The target is the peptidase C39 domain of the alpha-hemolysin translocation ATP-binding protein HlyB from Escherichia coli O157:H7.

Target sequence: MMSKCSSHNSLYALILLAQYHNITVNAETIRHQYNTHTQDFGVTEWLLAAKSIGLKAKYVEKHFSRLSIISLPALIWRDDGKHYILSRITKDSSRYLVYDPEQHQSLTFSRDEFEKLYQGKVILV

Starting nanobody (VHH), numbered sequentially along the chain: QLQLVESGGGLVQAGGSMRLSCAASRNISNYNMGWHRQAPGKQRELVAKIINGLTYYADSVKGRFTISRDNTKNTVYLQMNSLKVEDTAVYYCAALNTYYFSLYWGQGTQVTVSS

Here is the predicted structure of the unmutated complex.
Amino acid sequence: MMSKCSSHNSLYALILLAQYHNITVNAETIRHQYNTHTQDFGVTEWLLAAKSIGLKAKYVEKHFSRLSIISLPALIWRDDGKHYILSRITKDSSRYLVYDPEQHQSLTFSRDEFEKLYQGKVILV
Amino acid sequence: QLQLVESGGGLVQAGGSMRLSCAASRNISNYNMGWHRQAPGKQRELVAKIINGLTYYADSVKGRFTISRDNTKNTVYLQMNSLKVEDTAVYYCAALNTYYFSLYWGQGTQVTVSS
């Protein structure tokens, strides 16, 4: 039985970051393997999934003030447990550009808006 | 720059079917595609997406709508069955560039479902 699609947010993020790094993902295998998950992945689950498709990934905890120095795109967790792909921070750190894999939507946040949702958890790829 | 043009919208009675098309100006095999809709006075919402063959549907359309793509025609489709008045909206095609994580949008096509 199909449950809520929140785990698919995590899988979409994984597939998209793999594509960015030119890693071919078998979508049928991934869908079949994870089709019953009802929750977004935590860090451990995401890292295991990345390993299974050959995407090198590293979990780091970064204070908001240190975000401007990380490699992008990167996976970040929101305050509600969902993911964004953080794709760009402007040179003056006034705007934070993300992709929302659940909504298939690009978003731009001000510094204050992004700091409010950011929880310190990052996966570098 | 990628251009997207939606077609196939129009007026349809509730319970009817309609297929929307989204024609791309160039090869879309490297793009991930979706359909959004916006009813008057409401926020644009995701209807369906297809990411590397993995499909998603909003709960309000599951079992009634099907997204598909034909890369040889650079076209994405939304098959809409069992249409309801609540499906009345402008439907937009969206293409994600995976290197910049930015979306390209079509101009939209109006779908009006009458009771």

All structures here are computed models, and the binding outcomes are predictions drawn from them, not measurements.

## Step 1

Gly34His + Lys49Val, in CDR1 and CDR2, ranks about level with the starting design, which remains the baseline. Binder His34 lies against target His104 and hydrogen-bonds to its backbone. Val49 lacks the lysine's reach and amino group, losing contact with target Tyr12 and hydrogen bonds to the Pro101 and Glu102 backbone. Gain and loss may offset each other.

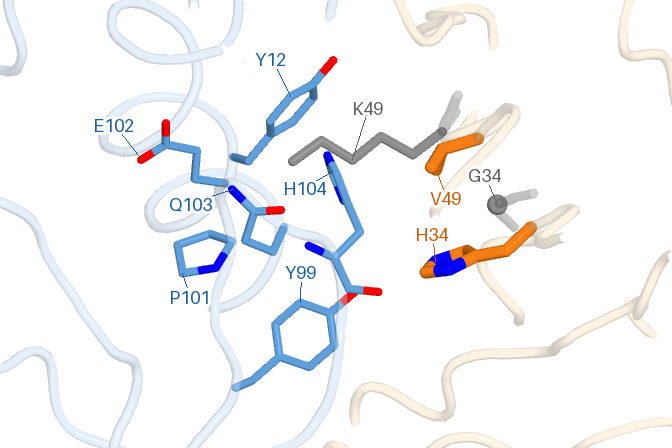
Lys49Val and Gly34His near target Tyr12 and Pro101 to His104, with old side chains gray, new ones orange and target residues blue. Only one of the repeated predictions is pictured each time, with dashes for its possible hydrogen bonds; the discussion ignores those that don't recur across predictions.

## Step 2

Ser102Thr in CDR3 leaves computed binding essentially unchanged and is not kept. The serine only grazes target Ser106, and threonine finds no lasting partner, so its extra methyl group seems to have little to act on.

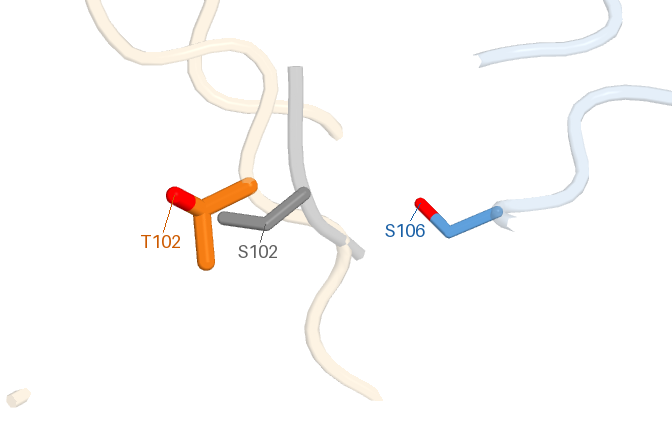
Ser102Thr beside target Ser106.

## Step 3

With Gly53Trp in CDR2, predicted binding is far weaker, and the baseline stands. The glycine sits at the edge of target Ala27 and Arg31, whereas the variant docks differently, with tryptophan against target Thr90 and Lys91. The large indole may not fit the original arrangement.

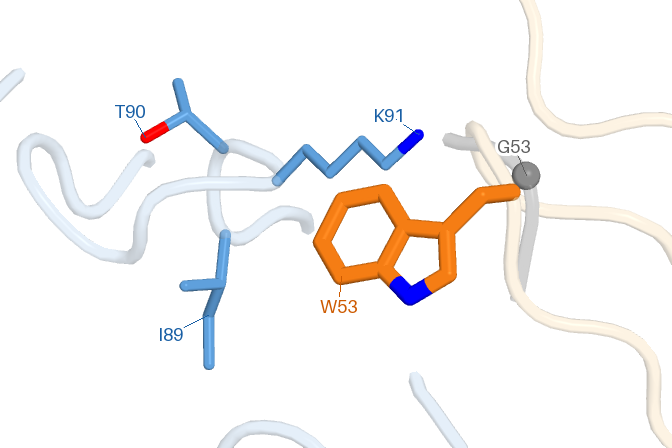
Gly53Trp near target Ile89, Thr90 and Lys91, with the old binder overlaid on the new pose.

## Step 4

Asn52Ser in CDR2 ranks better and becomes the baseline. Asparagine rests against target Ile15 and hydrogen-bonds to the Val25 backbone, while the shorter serine only brushes this patch. Nearby binder Leu54 gains contact with target Ala27, so the loop may settle more comfortably, but the contacts do not clearly explain the gain.

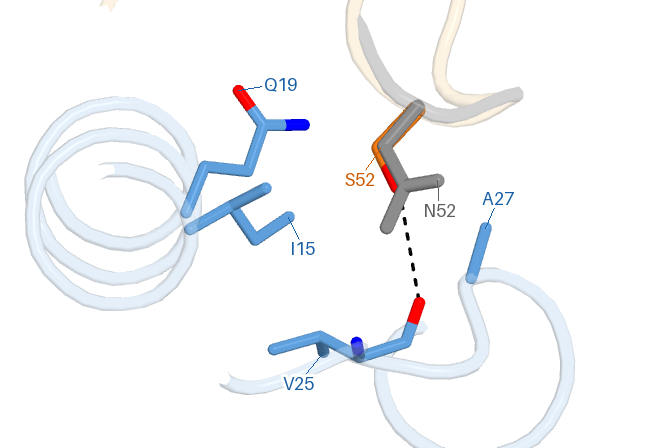
Asn52Ser among target Ile15, Gln19, Val25 and Ala27.

## Step 5

Gly53Thr + Tyr99Lys + Ser102Glu + Leu103His probably ranks worse and is dropped. In CDR2, position 53 loses a backbone hydrogen bond to target Arg31. In CDR3, Lys99 gives up the tyrosine's bond to target Asn22, and Glu102 stays peripheral. Binder His103 adds hydrogen bonds to target Ser106 but loses the leucine's packing against His104. That polar substitution may be costly, though this step cannot single it out.

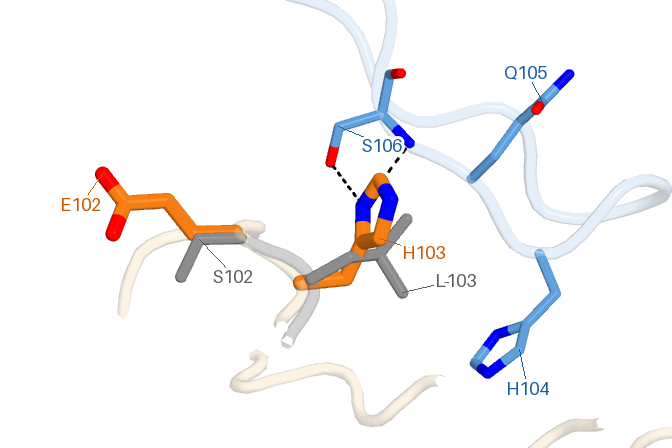
Leu103His and Ser102Glu beside target His104, Gln105 and Ser106.

## Step 6

Gly53Tyr makes little difference to predicted binding, so glycine stays. The ring leans on target Ala27, perhaps making up for the lost backbone hydrogen bond to Arg31. Despite the tryptophan result, this CDR2 position can evidently hold an aromatic side chain.

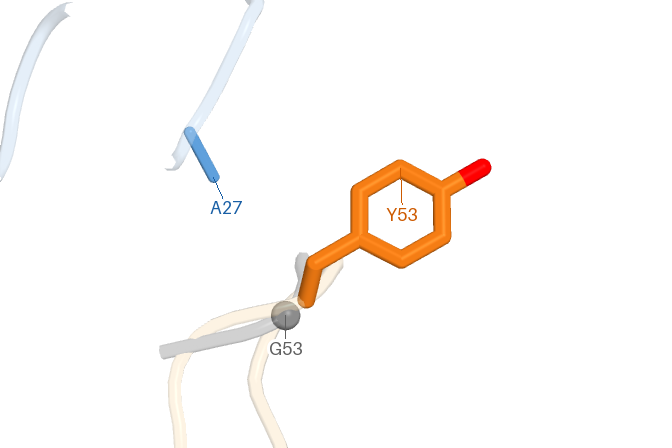
Gly53Tyr beside target Ala27.

## Step 7

Leu54Tyr in CDR2 is disfavored by the calculation, and leucine is retained. Leucine fits among target Tyr12, Ile15, Ala27 and Arg31. Tyrosine reaches target Leu11 and hydrogen-bonds to Asn35, but leaves Ile15 and Ala27, while binder Thr55 and Tyr56 lose their hold on target Tyr12. The longer, flatter side chain appears to suit this helical surface less well.

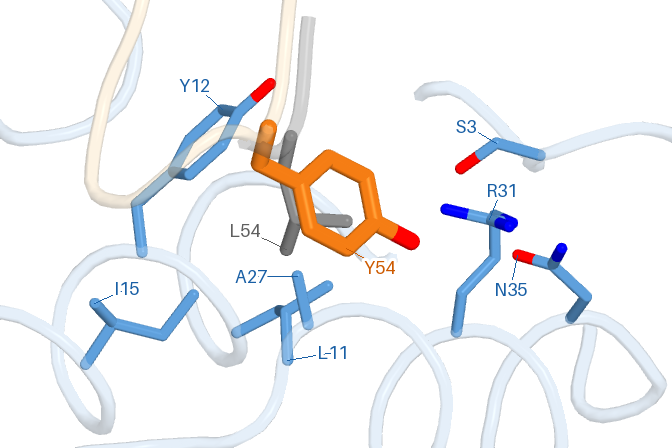
Leu54Tyr among target Leu11, Tyr12, Ile15, Ala27, Arg31 and Asn35.

## Step 8

After Leu103Asn in CDR3, computed binding goes down, leaving the baseline as it is. Leucine lies along target His104, Gln105 and Ser106. Asparagine keeps the packing only at Gln105, and hydrogen-bonds to the His104 backbone and to Ser106. Polar groups must shed water to form such bonds, which may be why they fail to repay the lost nonpolar contact.

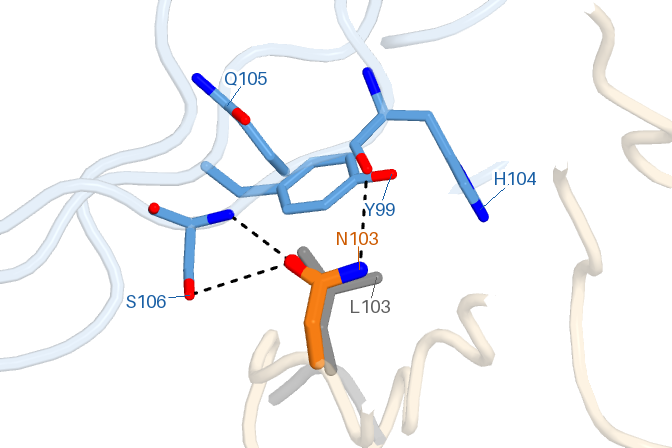
Leu103Asn beside target Tyr99, His104, Gln105 and Ser106.

## Step 9

Ser52Leu + Gly53Phe ranks about the same as the baseline and is not adopted. In CDR2, Leu52 turns light contact with target Ile15, Val25 and Ala27 into packing, and Phe53 covers target Ala27, Ile30 and Arg31. However, the glycine's hydrogen bond disappears, as do those from binder framework His36 to the target Gln103 and His104 backbone, possibly cancelling the benefit.

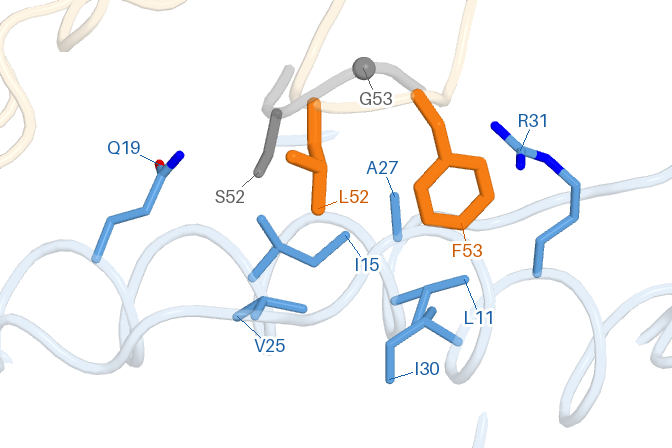
Gly53Phe and Ser52Leu near target Ile15, Val25, Ala27, Ile30 and Arg31.

## Step 10

Asn32Trp + Met33Lys + Gly34Tyr + Phe101Gly ranks far worse and is discarded. The variant cannot be placed reliably, so only the old contacts offer clues. In CDR3, glycine removes a ring nestled among target Leu16, Tyr20, Pro73, Ile85, Ser87 and Tyr99. In CDR1, bulky rings replace small residues that hydrogen-bond to target Gln19 and His104. An emptied pocket, crowding or the new charge could each contribute.

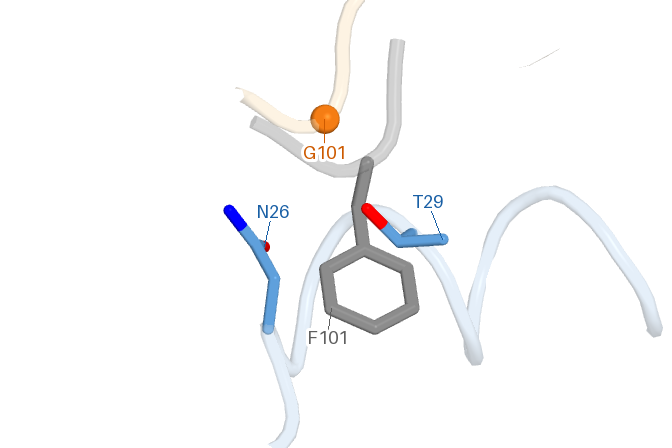
Phe101Gly with target Asn26 and Thr29, the old binder overlaid on the new pose.

## Step 11

Tyr99Lys in the binder's CDR3 makes predicted binding slightly stronger and joins the baseline. The hydrogen bond to target Asn22 goes, and lysine merely skims target Tyr20. Binder Phe101 picks up target Leu17, but the small gain has no clear cause. The result suggests that this replacement is not behind the probable decline in step 5.

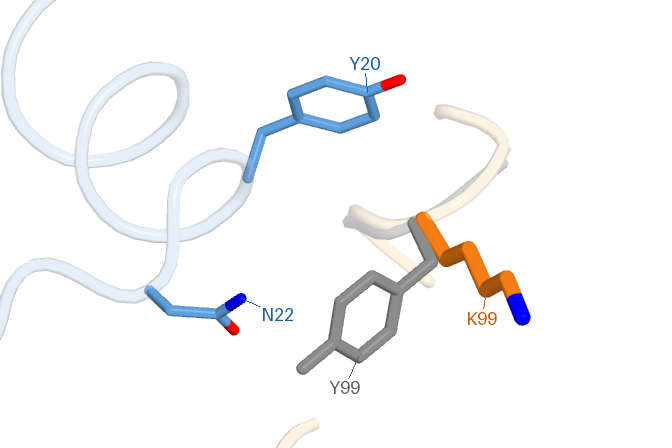
Binder Tyr99Lys near target Tyr20 and Asn22.

## Step 12

With Met33Arg + Lys49Arg + Ser52Tyr + Leu96Met, spread over all three CDRs, computed binding goes down slightly, and none is kept. Arg33 stays marginal, Arg49 reproduces the lysine's contacts, and Met96 meets target Leu16 and Tyr99 as leucine does. Binder Tyr52 gains packing with target Ile15 and Gln19, while binder Phe101 loses target Leu17. These modest shifts point to no single cause.

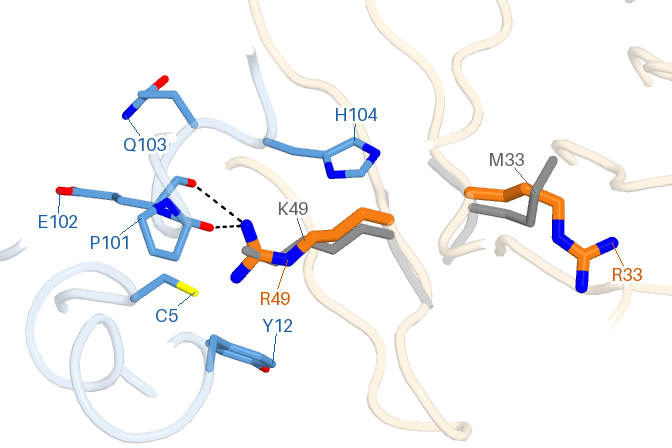
Lys49Arg and Met33Arg near target Tyr12 and Pro101 to His104.

## Step 13

Ile51Leu + Ser52Asn + Thr98Val + Leu103Phe is favored by the calculation and forms the new baseline. In CDR2, Leu51 adds target Ile15 to its contacts with Tyr12 and Leu16, and the restored Asn52 again bonds to the target Val25 backbone. In CDR3, Val98 swaps a hydroxyl for a methyl and touches target Tyr20 as well as Gln19. Binder Phe103 keeps the leucine's partners and also reaches target Tyr99. Broader nonpolar coverage is a plausible explanation, with credit belonging to the set.

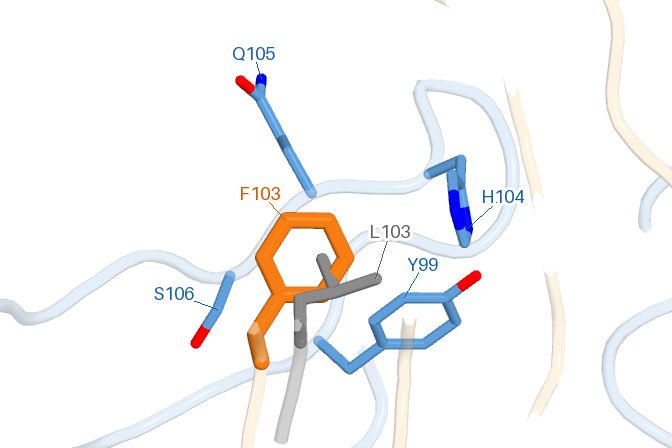
Leu103Phe beside target Tyr99, His104, Gln105 and Ser106.

## Step 14

Leu51Ile, a reversal in CDR2, leaves the ranking about even, so Leu51 stays. Isoleucine keeps target Tyr12 but loses Ile15 and Leu16, while binder Asn52 moves against Ile15 and Gln19 of the same helix. Either isomer seems to serve, which suggests that the preceding gain comes mostly from the other replacements.

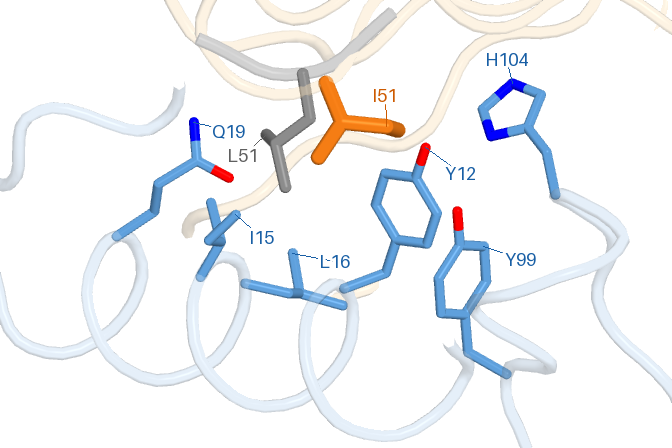
Leu51Ile near target Tyr12, Ile15, Leu16 and Gln19.

## Step 15

Lys49Trp in CDR2 weakens predicted binding and is set aside. Tryptophan still contacts target Tyr12 and His104, but loses the lysine's hydrogen bonds to Asn9 and the Pro101 and Glu102 backbone. Valine also loses those backbone bonds in step 1 without a net penalty, so either His34 compensates there or the indole's bulk matters here.

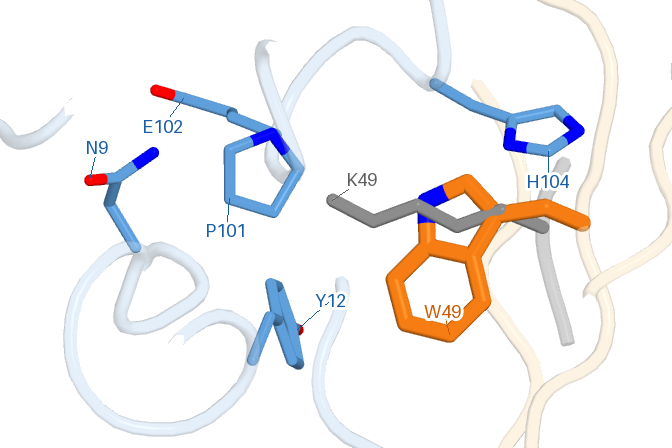
Lys49Trp among target Asn9, Tyr12, Pro101, Glu102 and His104.

## Step 16

With Asn32Ala + Gly53Thr, computed binding goes up, and both enter the baseline. In CDR1, Asn32 is by now wedged against target Tyr12 and His104, hydrogen-bonding to Tyr12 and Tyr99; alanine makes only faint contact. In CDR2, Thr53 lightly meets target Ala27, Glu28 and Arg31, where glycine no longer has a regular partner. Binder Leu54 also regains target Tyr12. Removing a confined polar group may help, but the two replacements are not separated.

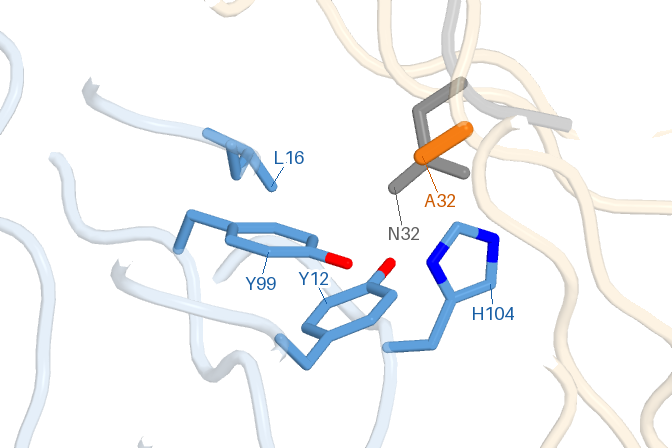
Asn32Ala among target Tyr12, Leu16, Tyr99 and His104.

## Step 17

Met33Leu + Tyr56Asp + Leu96Phe + Tyr100Thr is neither favored nor disfavored by the calculation, and the baseline holds. In CDR2, Asp56 trades the tyrosine's contact with target His8 for contact with Ser6 and a salt bridge to Lys4. In CDR3, Phe96 keeps target Leu16 and Tyr99, but binder Val98 loses target Gln19 and Tyr20. Binder positions 33 and 100 remain largely uninvolved. The charge pair may be offset by the lost packing.

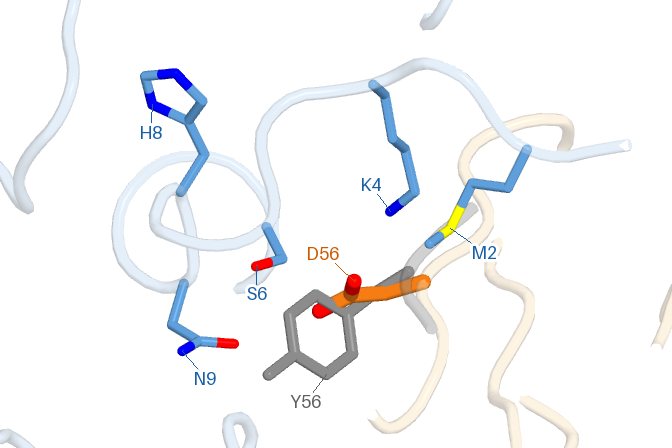
Tyr56Asp near target Lys4, Ser6 and His8.

## Step 18

Ala32Ser + Tyr56Asp gives much the same predicted binding and is not carried forward. The serine hydroxyl in CDR1 hydrogen-bonds to target Tyr12 and His104. Binder Asp56 retains only a trace of the contact with target His8 and forms no salt bridge this time. As in step 8, new hydrogen bonds do not guarantee a better ranking.

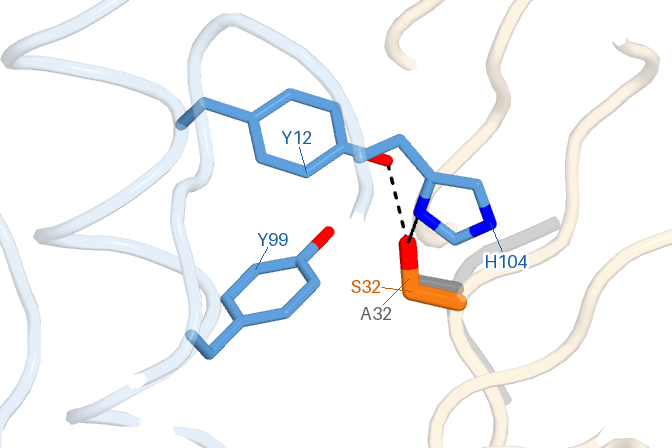
Ala32Ser among target Tyr12, Tyr99 and His104.

## Step 19

Ala32Arg in CDR1 sends computed binding far down, so alanine stays. No dependable model of the complex emerges. Alanine sits close to target Tyr12 and His104, and a long, charged side chain probably cannot be accommodated beside those rings.

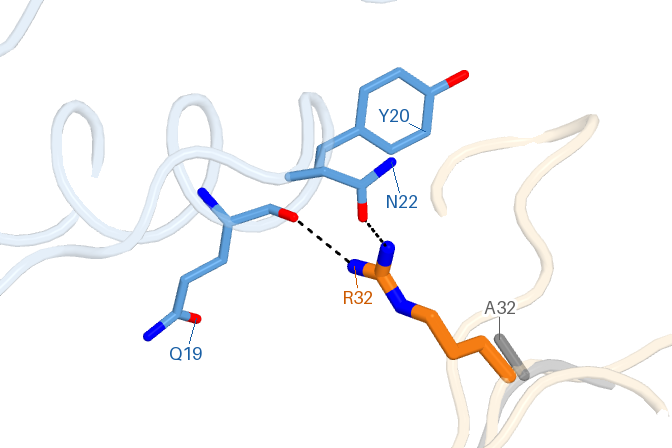
Ala32Arg with target Gln19, Tyr20 and Asn22, the old binder overlaid on the new pose.

## The resulting design

The best design is the baseline from step 16, which ranks far better than the start. It carries Asn32Ala + Ile51Leu + Gly53Thr + Thr98Val + Tyr99Lys + Leu103Phe, with position 52 back at asparagine, and its interface is predicted with confidence.

Final sequence: QLQLVESGGGLVQAGGSMRLSCAASRNISNYAMGWHRQAPGKQRELVAKILNTLTYYADSVKGRFTISRDNTKNTVYLQMNSLKVEDTAVYYCAALNVKYFSFYWGQGTQVTVSS

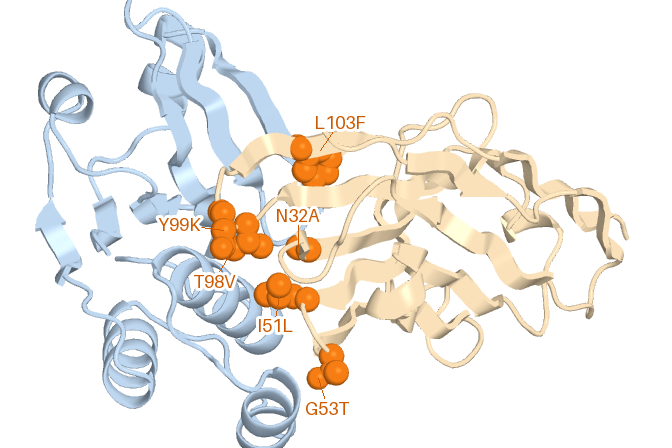
The whole final complex, with the target pale blue, the binder pale orange and side chains that differ from the start as orange spheres.

## What the target wants

The predictions favor a nonpolar CDR3 face. Binder Phe101 occupies the pocket lined by target Leu16, Tyr20, Pro73, Ile85, Ser87 and Tyr99, with binder Leu96 and Val98 alongside, although none is tested alone. Binder position 103 does best with a hydrophobic side chain, phenylalanine in the best design, lying along target His104 to Ser106.

In CDR2, the calculation favors aliphatic residues against the target helix bearing Tyr12: leucine or isoleucine at 51, and leucine over tyrosine at 54. The polar core comes from binder Lys49, framework His36 and the backbones of Gly34 and Ala94, which hydrogen-bond to the target stretch from Pro101 to His104, with framework Leu46 packed beside it. Binder position 32 is best kept small, as alanine or serine, while 52, 56 and 102 tolerate more variety.

The predictions argue against arginine at binder position 32, tryptophan at 49 or 53, and giving up nonpolar packing at 54 or 103 for extra hydrogen bonds.